# A nanobody against chorismate mutase

A lysine on a helix of chorismate mutase from Thiotrichales marks this binding site, where the nanobody's CDR1 and CDR3 loops gather around its long, positively charged side chain. All structures and binding effects described here come from computation, not experiment.

Target sequence: MQRSIRGATTVDKDSKENVISATKELLQQIIKHNNVSPSDIVNIVFTATTDIKSEFPAVAARELGLVDVPLIDCQQMMRDGALEFCIRVMLTYNTDKTQTDIKHIYLRGAKVLRPDLLRK

Starting nanobody: EVQLVESGGGLVQPGGSLTLSCAASGFTYIVDLMAWYRQAPGKKRELVAYILDTGRTHYMKSVKGRFTISRDNAKNSVYLQMNSLRAEDTAVYYCAASDVDSDYLYWGQGTLVTVSS

Computed backbone of the complex, before any changes:
């Protein structure tokens, strides 16, 4: 059965180092908190807001060794007042977990997107 | 035990100013995010501004240029300077914070701001 894990984070400024480091951190937390095996990953979709131009977030996944996983980087749809310098992830994988068992991960400034989240 | 205590709310005339304060205690790790939210009667709680431990800030569009968020990392305190206040700024203002080891927000009890003639 397939489930998707959503994640988000922010960078302080647009640089290759910050994009890669923040995306690695986000992916590592997603994998850790959901016990994701790399061989179970179906694909990962990344989005970045228009103010991020220095590097593809998907490079971070490659650096973590996800070489066989289909990856795509997309432009985030912008809306007035939305978060700036924001990287989002949708990771789809095979699992027996139910929808409510999935732990979505929000880091740094992206924590403000889910004021409704309760402690795990 | 984490606690967030807001202060500085009150009644103010349109065009006036207020400074909100929030003191955070009980965090074991670095507080990476501090924020202000507000909730007007009958409306959903909405983000006003946040500030990271690095100093990076973000503001909702309607308050940008009028409100300034700042923090004192040594005290784990966050402030909201509200200038040019309008009737639509009337709400209960909530302090929120999170540390590097948490993916959720801790909340204060709120402080009422009323902007009225």
């Amino acid at each position: 059965m397939q489930r998707s894990i959503r994640g988000a984070t922010t960078v302080d400024k647009d640089s290759k180092e910050n994009v890669i480091s923040a995306t690695k951190e986000l992916l590592q937390q997603i994998i850790k908190h959901n016990n994701v095996s790399p061989s179970d990953i179906v694909n990962i979709v990344f989005t970045a807001t228009t103010d991020i131009k220095s590097e593809f977030p998907a490079v971070a996944a490659r650096e973590l060794g996800l070489v066989d996983v289909p990856l795509i980087d997309c432009q985030q749809m912008m809306r007035d007042g939305a978060l700036e310098f924001c990287i989002r992830v949708m990771l789809t994988y095979n699992t027996d977990k139910t929808q409510t068992d999935i732990k979505h991960i929000y880091l740094r400034g992206a924590k403000v997107l889910r004021p409704d989240l309760l402690r795990k | 035990e984490v606690q967030l205590v807001e202060s500085g709310g009150g009644l103010v005339q349109p065009g006036g100013s207020l400074t909100l304060s929030c003191a955070a205690s009980g965090f074991t790790y670095i507080v990476d995010l501090m924020a202000w939210y507000r909730q007007a009667p009958g409306k959903k709680r909405e983000l006003v501004a946040y500030i990271l431990d690095t100093g990076r800030t973000h503001y909702m569009k309607s308050v940008k240029g009028r409100f300034t968020i700042s923090r004192d990392n040594a005290k784990n305190s966050v402030y909201l300077q509200m200038n040019s206040l309008r009737a639509e700024d009337t709400a209960v203002y909530y302090c929120a914070a999170s540390d590097v080891d948490s993916d959720y927000l801790y909340w204060g009890q709120g402080t009422l701001v009323t902007v009225s003639s």

Numbering runs sequentially along each chain, without an antibody numbering scheme. The lysine is target K111. In the starting model, CDR2 meets target D12, L83, F85 and R108, while framework residues reach target D80, V112 and P115. Each trial alters the template, meaning the best design so far, and is judged against it.

## CDR3 and the edge of CDR2

Trial 1. What does D103F do in CDR3?

Prediction: It is expected to enhance affinity greatly. The aspartate only grazes the target, whereas phenylalanine rests against target H33, I105 and L107. Covering this largely nonpolar patch probably outweighs the loss of a contact between binder Y50 and target L83. D103F enters the template.

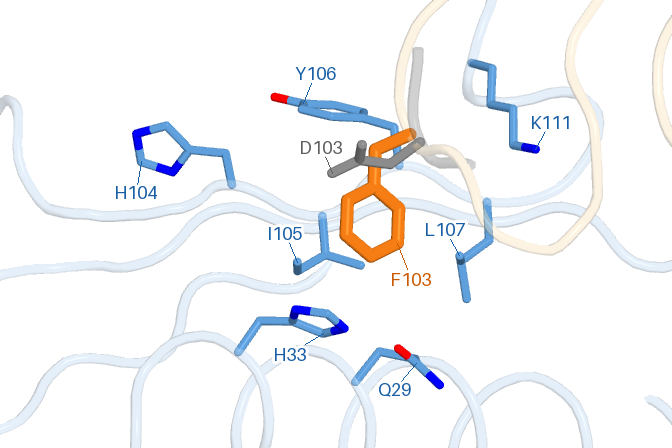
D103F near target H33, I105 and L107, with the old side chain gray, the new one orange and target residues blue. Here and below, any dashes link polar atoms that lie close in one sampled model; the text goes by what most predictions agree on, which may be fewer bonds.

Trial 2. How does Y106E in the binder's CDR3 fare?

Prediction: Affinity is expected to stay about the same. Tyrosine lies against target R119, and glutamate forms a salt bridge with it instead, apparently an even trade. The template keeps its tyrosine.

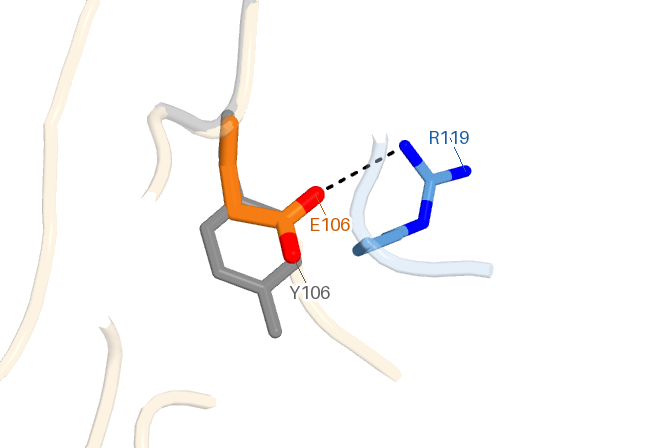
Binder Y106E beside target R119.

Trial 3. What follows from R56K in CDR2?

Prediction: A large reduction in affinity is expected. Arginine contacts target D12 and F85, hydrogen-bonds to the D12 backbone and forms a salt bridge with target E84. The lysine variant has no reliable modelled pose. Charge alone seems insufficient, perhaps because lysine lacks arginine's flat group of hydrogen-bond donors. R56 stays.

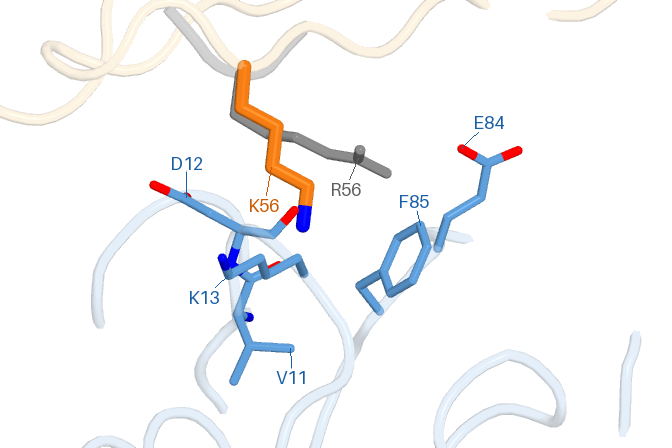
R56K laid onto the template's pose, near target D12, E84 and F85.

Trial 4. What happens when CDR3 takes S102I and L105Y together?

Prediction: The pair is expected to reduce affinity sharply. In the template, the S102 backbone hydrogen-bonds to target K111, and L105 touches target P115. The variant cannot be placed with confidence. Added bulk may disturb the loop, but neither substitution can be blamed separately, and neither is kept.

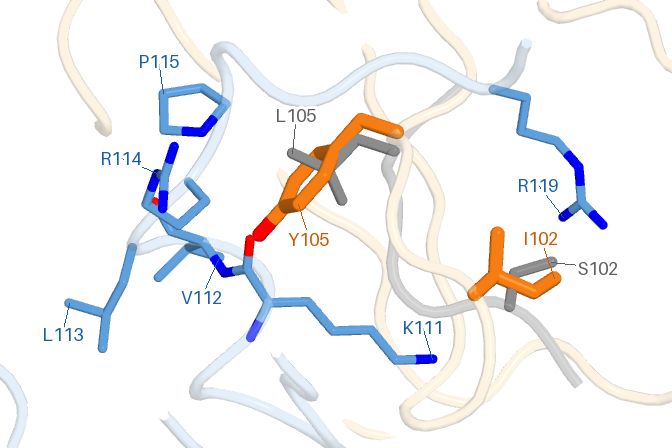
S102I and L105Y laid onto the template's pose, near target K111 and P115.

Trial 5. What is the effect of Y104E in CDR3?

Prediction: This substitution is expected to enhance affinity. Tyrosine lies against target L117, L118 and R119, while glutamate merely brushes target R114. Elsewhere, binder F103 gains a backbone hydrogen bond to R114, and binder Y50 and L105 gain contacts with target L83 and L117, respectively. Binder L33 and Y37 lose their contacts with target V112, and binder W107 leaves target P115. The benefit may come from this resettling more than from any direct glutamate contact. Y104E joins D103F in the template.

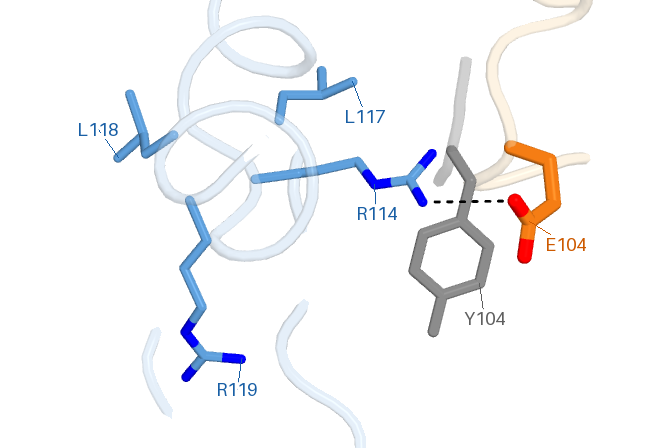
Y104E with target R114, L117, L118 and R119.

Trial 6. How do S102G and E104K in CDR3 compare with the template?

Prediction: Together they are expected to reduce affinity. Serine now only skims target K111, and glycine makes similarly faint contacts with target Y106, K111 and R114. The new lysine finds no lasting partner, and binder F103 loses its backbone hydrogen bond to R114. A looser loop or repulsion from this basic patch could be responsible. Both substitutions are set aside.

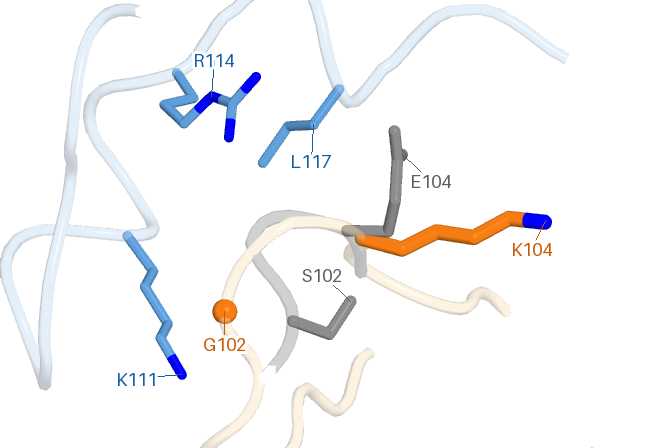
S102G and E104K near target K111, R114 and L117.

## The CDR2 face and its neighbouring loops

Trial 7. What does Y50G do in CDR2?

Prediction: Reduced affinity is expected. The tyrosine spans target L83, G109 and V112, whereas glycine makes no stable contact. Binder L33 and Y37 regain their contacts with V112, and binder L52 reaches G109, but these gains apparently cannot replace the ring. Y50 remains.

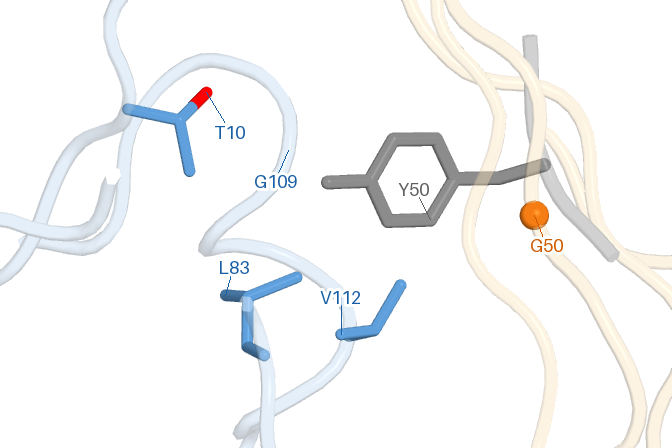
Y50G facing target L83, G109 and V112.

Trial 8. How does the design respond to T54Y in CDR2?

Prediction: The substitution is expected to reduce affinity greatly. Threonine sits against target D12 and hydrogen-bonds to it. With tyrosine, no dependable pose emerges. Both residues have a hydroxyl, but tyrosine holds it at the end of a large ring that probably does not fit here. The template is unchanged.

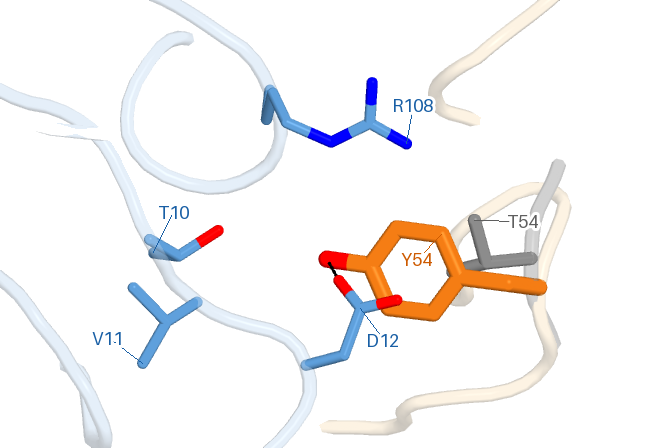
T54Y near target D12 and R108.

Trial 9. What about Y50E in CDR2?

Prediction: Expected affinity falls steeply. The variant has no convincing placement, so its contacts are unknown. Glutamate would remove the ring and put a charge against the nonpolar target residues L83 and V112, where shedding water is likely to be costly. The template retains Y50.

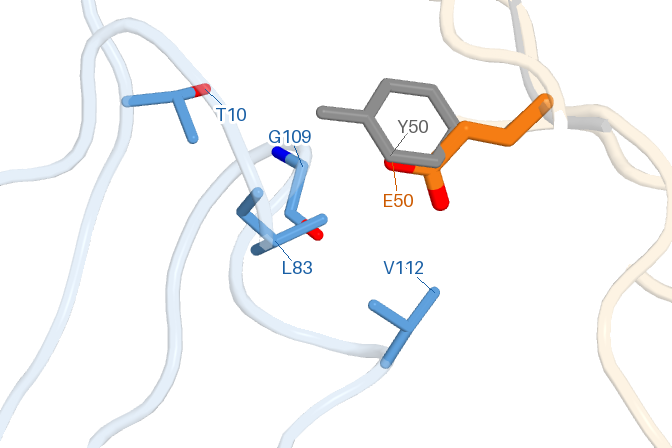
Y50E laid onto the template's pose, with target L83, G109 and V112.

Trial 10. What comes of E104D in CDR3?

Prediction: Little change in affinity is expected. Glutamate hardly reaches target R114, while aspartate forms a salt bridge with it. Surface salt bridges compete with water, which may explain why this one brings no clear benefit. E104 stays.

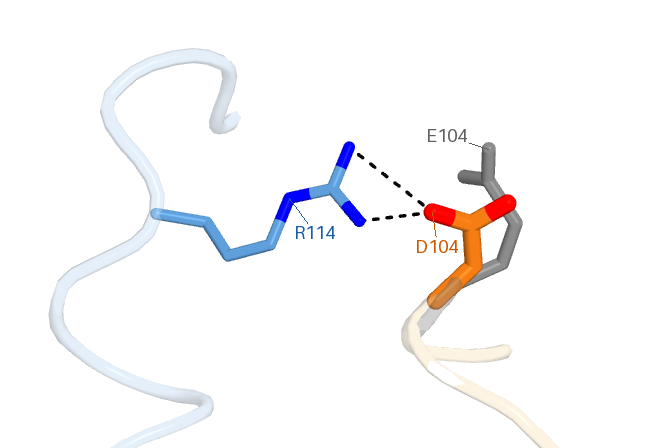
E104D beside target R114.

Trial 11. How does R56I in CDR2 fare?

Prediction: It is expected to reduce affinity. Isoleucine still touches target D12, but loses the hydrogen bond to its backbone, the contact with target F85 and the salt bridge with target E84. Taken with R56K, this suggests that arginine's reach and shape matter, although the contacts do not explain why lysine suffers more. R56 is kept.

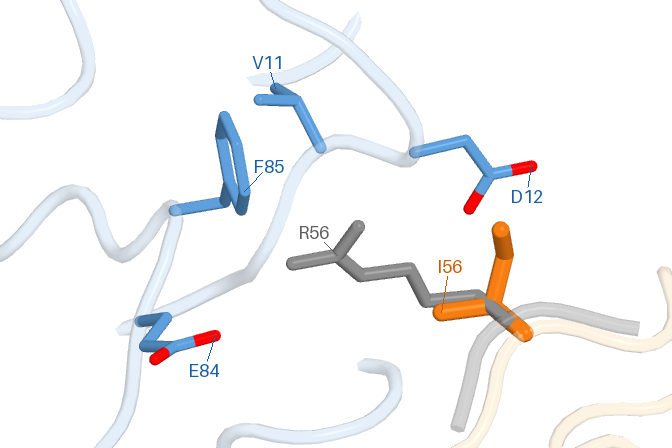
R56I with target D12, E84 and F85.

## Around target K111 and D12

Trial 12. What happens with L33D in CDR1?

Prediction: Affinity is expected to be much reduced. Leucine leans on target K111, and the aspartate variant yields no trustworthy pose. An acid might seem a natural partner for lysine, but binder D32 already fills that role. A second one probably crowds negative charge together while removing nonpolar cover from the lysine's hydrocarbon stem. L33 remains.

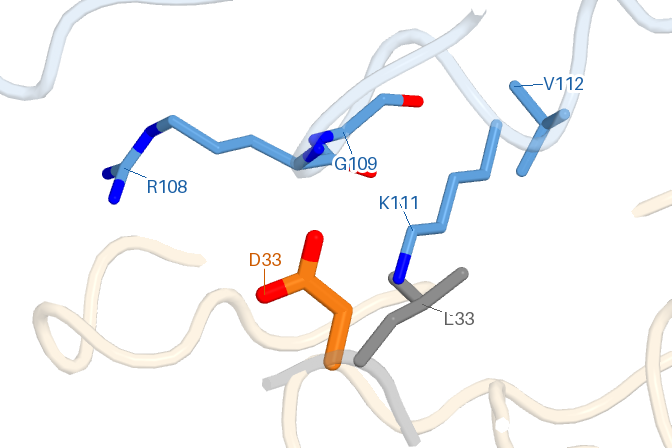
L33D laid onto the template's pose, near target K111 and V112.

Trial 13. What is the effect of T54S in CDR2?

Prediction: Expected affinity is essentially unchanged. Serine gives up threonine's packing against target D12 but keeps the hydrogen bond, suggesting that the hydroxyl matters more than the methyl group. The template keeps threonine.

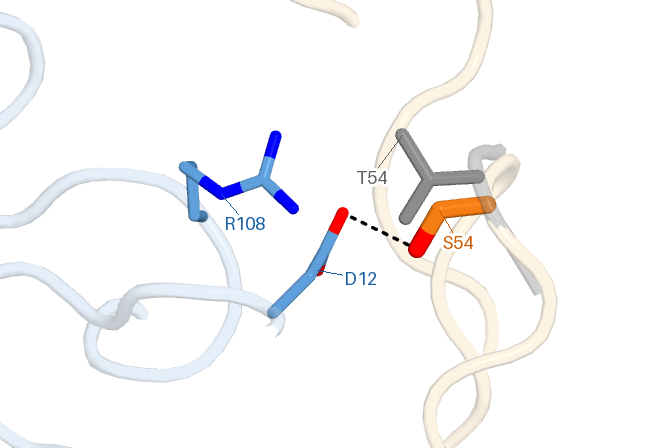
T54S beside target D12 and R108.

Trial 14. What does S98G do in CDR3?

Prediction: It is expected to reduce affinity severely. Serine both touches target K111 and hydrogen-bonds to it, and the glycine variant cannot be positioned reliably. Removing the side chain may cost the lysine a partner and make the loop more flexible. S98 stays.

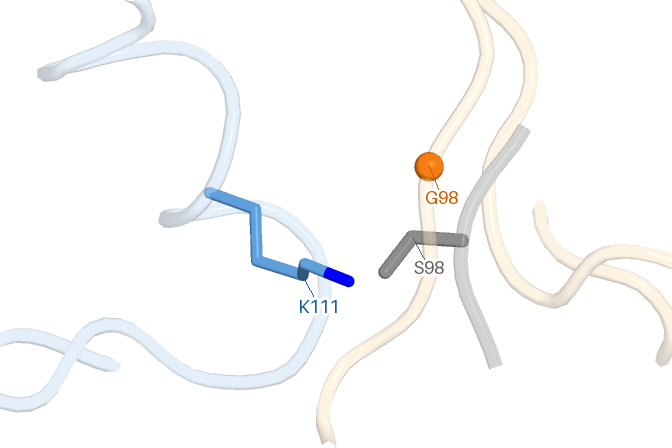
S98G beside target K111.

Trial 15. What follows from combining D101R and F103D in CDR3?

Prediction: The pair is expected to enhance affinity. Neither residue at binder position 101 makes a persistent target contact. At 103, phenylalanine's contacts with target H33 and I105 give way to aspartate's with target Y106, K111 and R114. The backbone hydrogen bond to R114 survives, and a salt bridge to it is added.

This restores the aspartate replaced in trial 1, but in a different loop. With E104 and R101 nearby, it may be better placed to engage the target, though neither substitution can be credited alone. Both enter the template.

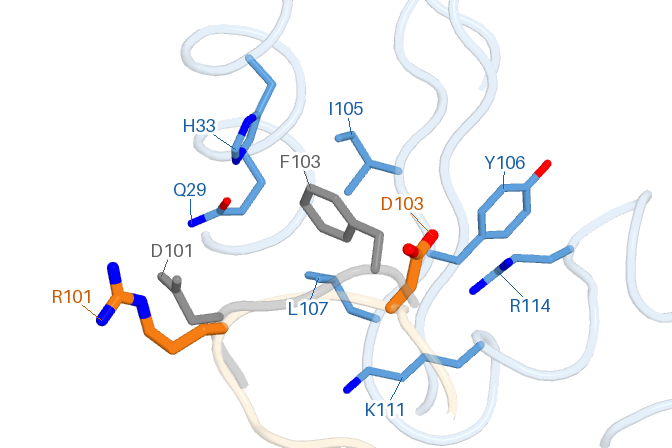
D101R and F103D with target H33, I105, Y106, K111 and R114.

Trial 16. How does the design respond to D32G in CDR1?

Prediction: A large loss of affinity is expected. Aspartate forms a salt bridge with target K111, and with glycine the modelled binding arrangement becomes uncertain. That charge pair probably helps anchor the lysine between the loops. D32 is retained.

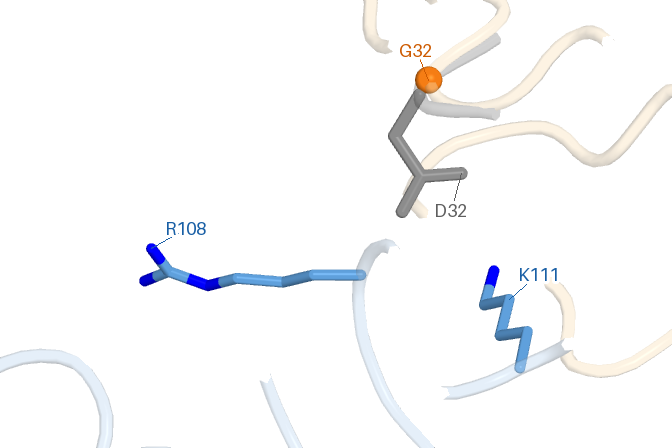
D32G near target R108 and K111.

Trial 17. What comes of T54L in CDR2?

Prediction: Leucine is expected to reduce affinity. It still rests against target D12 but cannot supply the side-chain hydrogen bond. Alongside the serine and tyrosine variants, this points to a preference for a small residue bearing a hydroxyl. T54 stays.

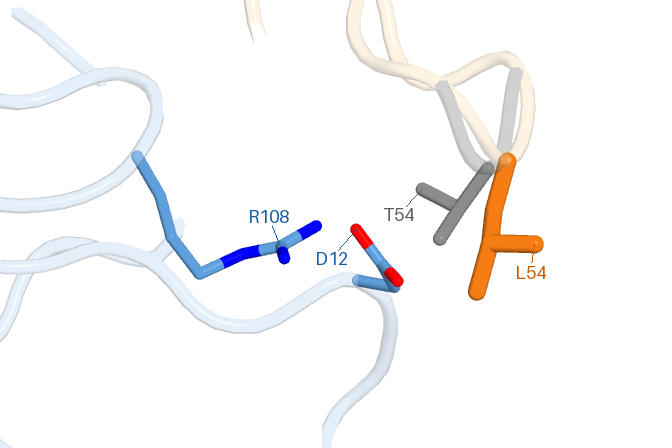
T54L beside target D12 and R108.

## The whole interface

The best design of the series is the template from trial 15. It differs from the start by D101R and Y104E, since position 103 has returned to aspartate. Its interface is modelled with confidence, and its predicted affinity is greatly enhanced over the start.

Final nanobody: EVQLVESGGGLVQPGGSLTLSCAASGFTYIVDLMAWYRQAPGKKRELVAYILDTGRTHYMKSVKGRFTISRDNAKNSVYLQMNSLRAEDTAVYYCAASDVRSDELYWGQGTLVTVSS

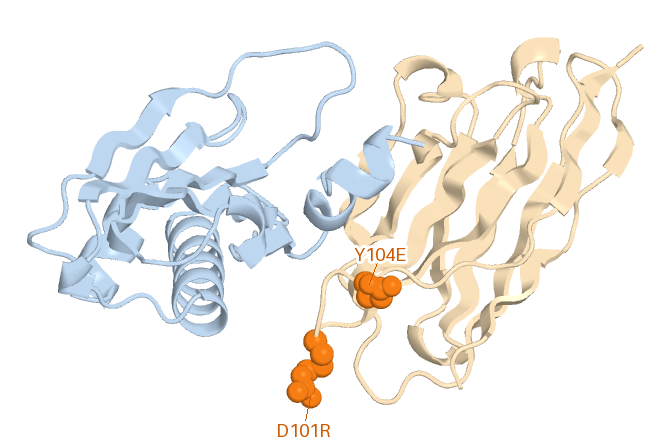
The final complex, with the target pale blue, the binder pale orange and side chains that differ from the start as orange spheres.

The predictions favor surrounding target K111 with complementary groups: an acid at binder position 32, a nonpolar side chain at 33 and a small hydroxyl-bearing one at 98, supported by backbone hydrogen bonds from 99 and 102. In CDR2, they favor tyrosine at 50 over target L83, G109 and V112, threonine or serine at 54 for target D12, and arginine at 56 to span target D12, E84 and F85.

CDR3 preferences appear to depend on context. Phenylalanine at 103 suits the starting loop, but the best predicted combination has aspartate there, paired with target R114 and accompanied by binder R101 and E104. Glutamate and aspartate fare alike at 104 where they are compared.

The predictions argue against glycine at binder positions 32, 50 or 98, acids at 33 or 50, bulky residues at 54, and lysine or isoleucine at 56. They also caution against counting on a new salt bridge alone, since those from binder positions 104 and 106 leave expected affinity about where it was.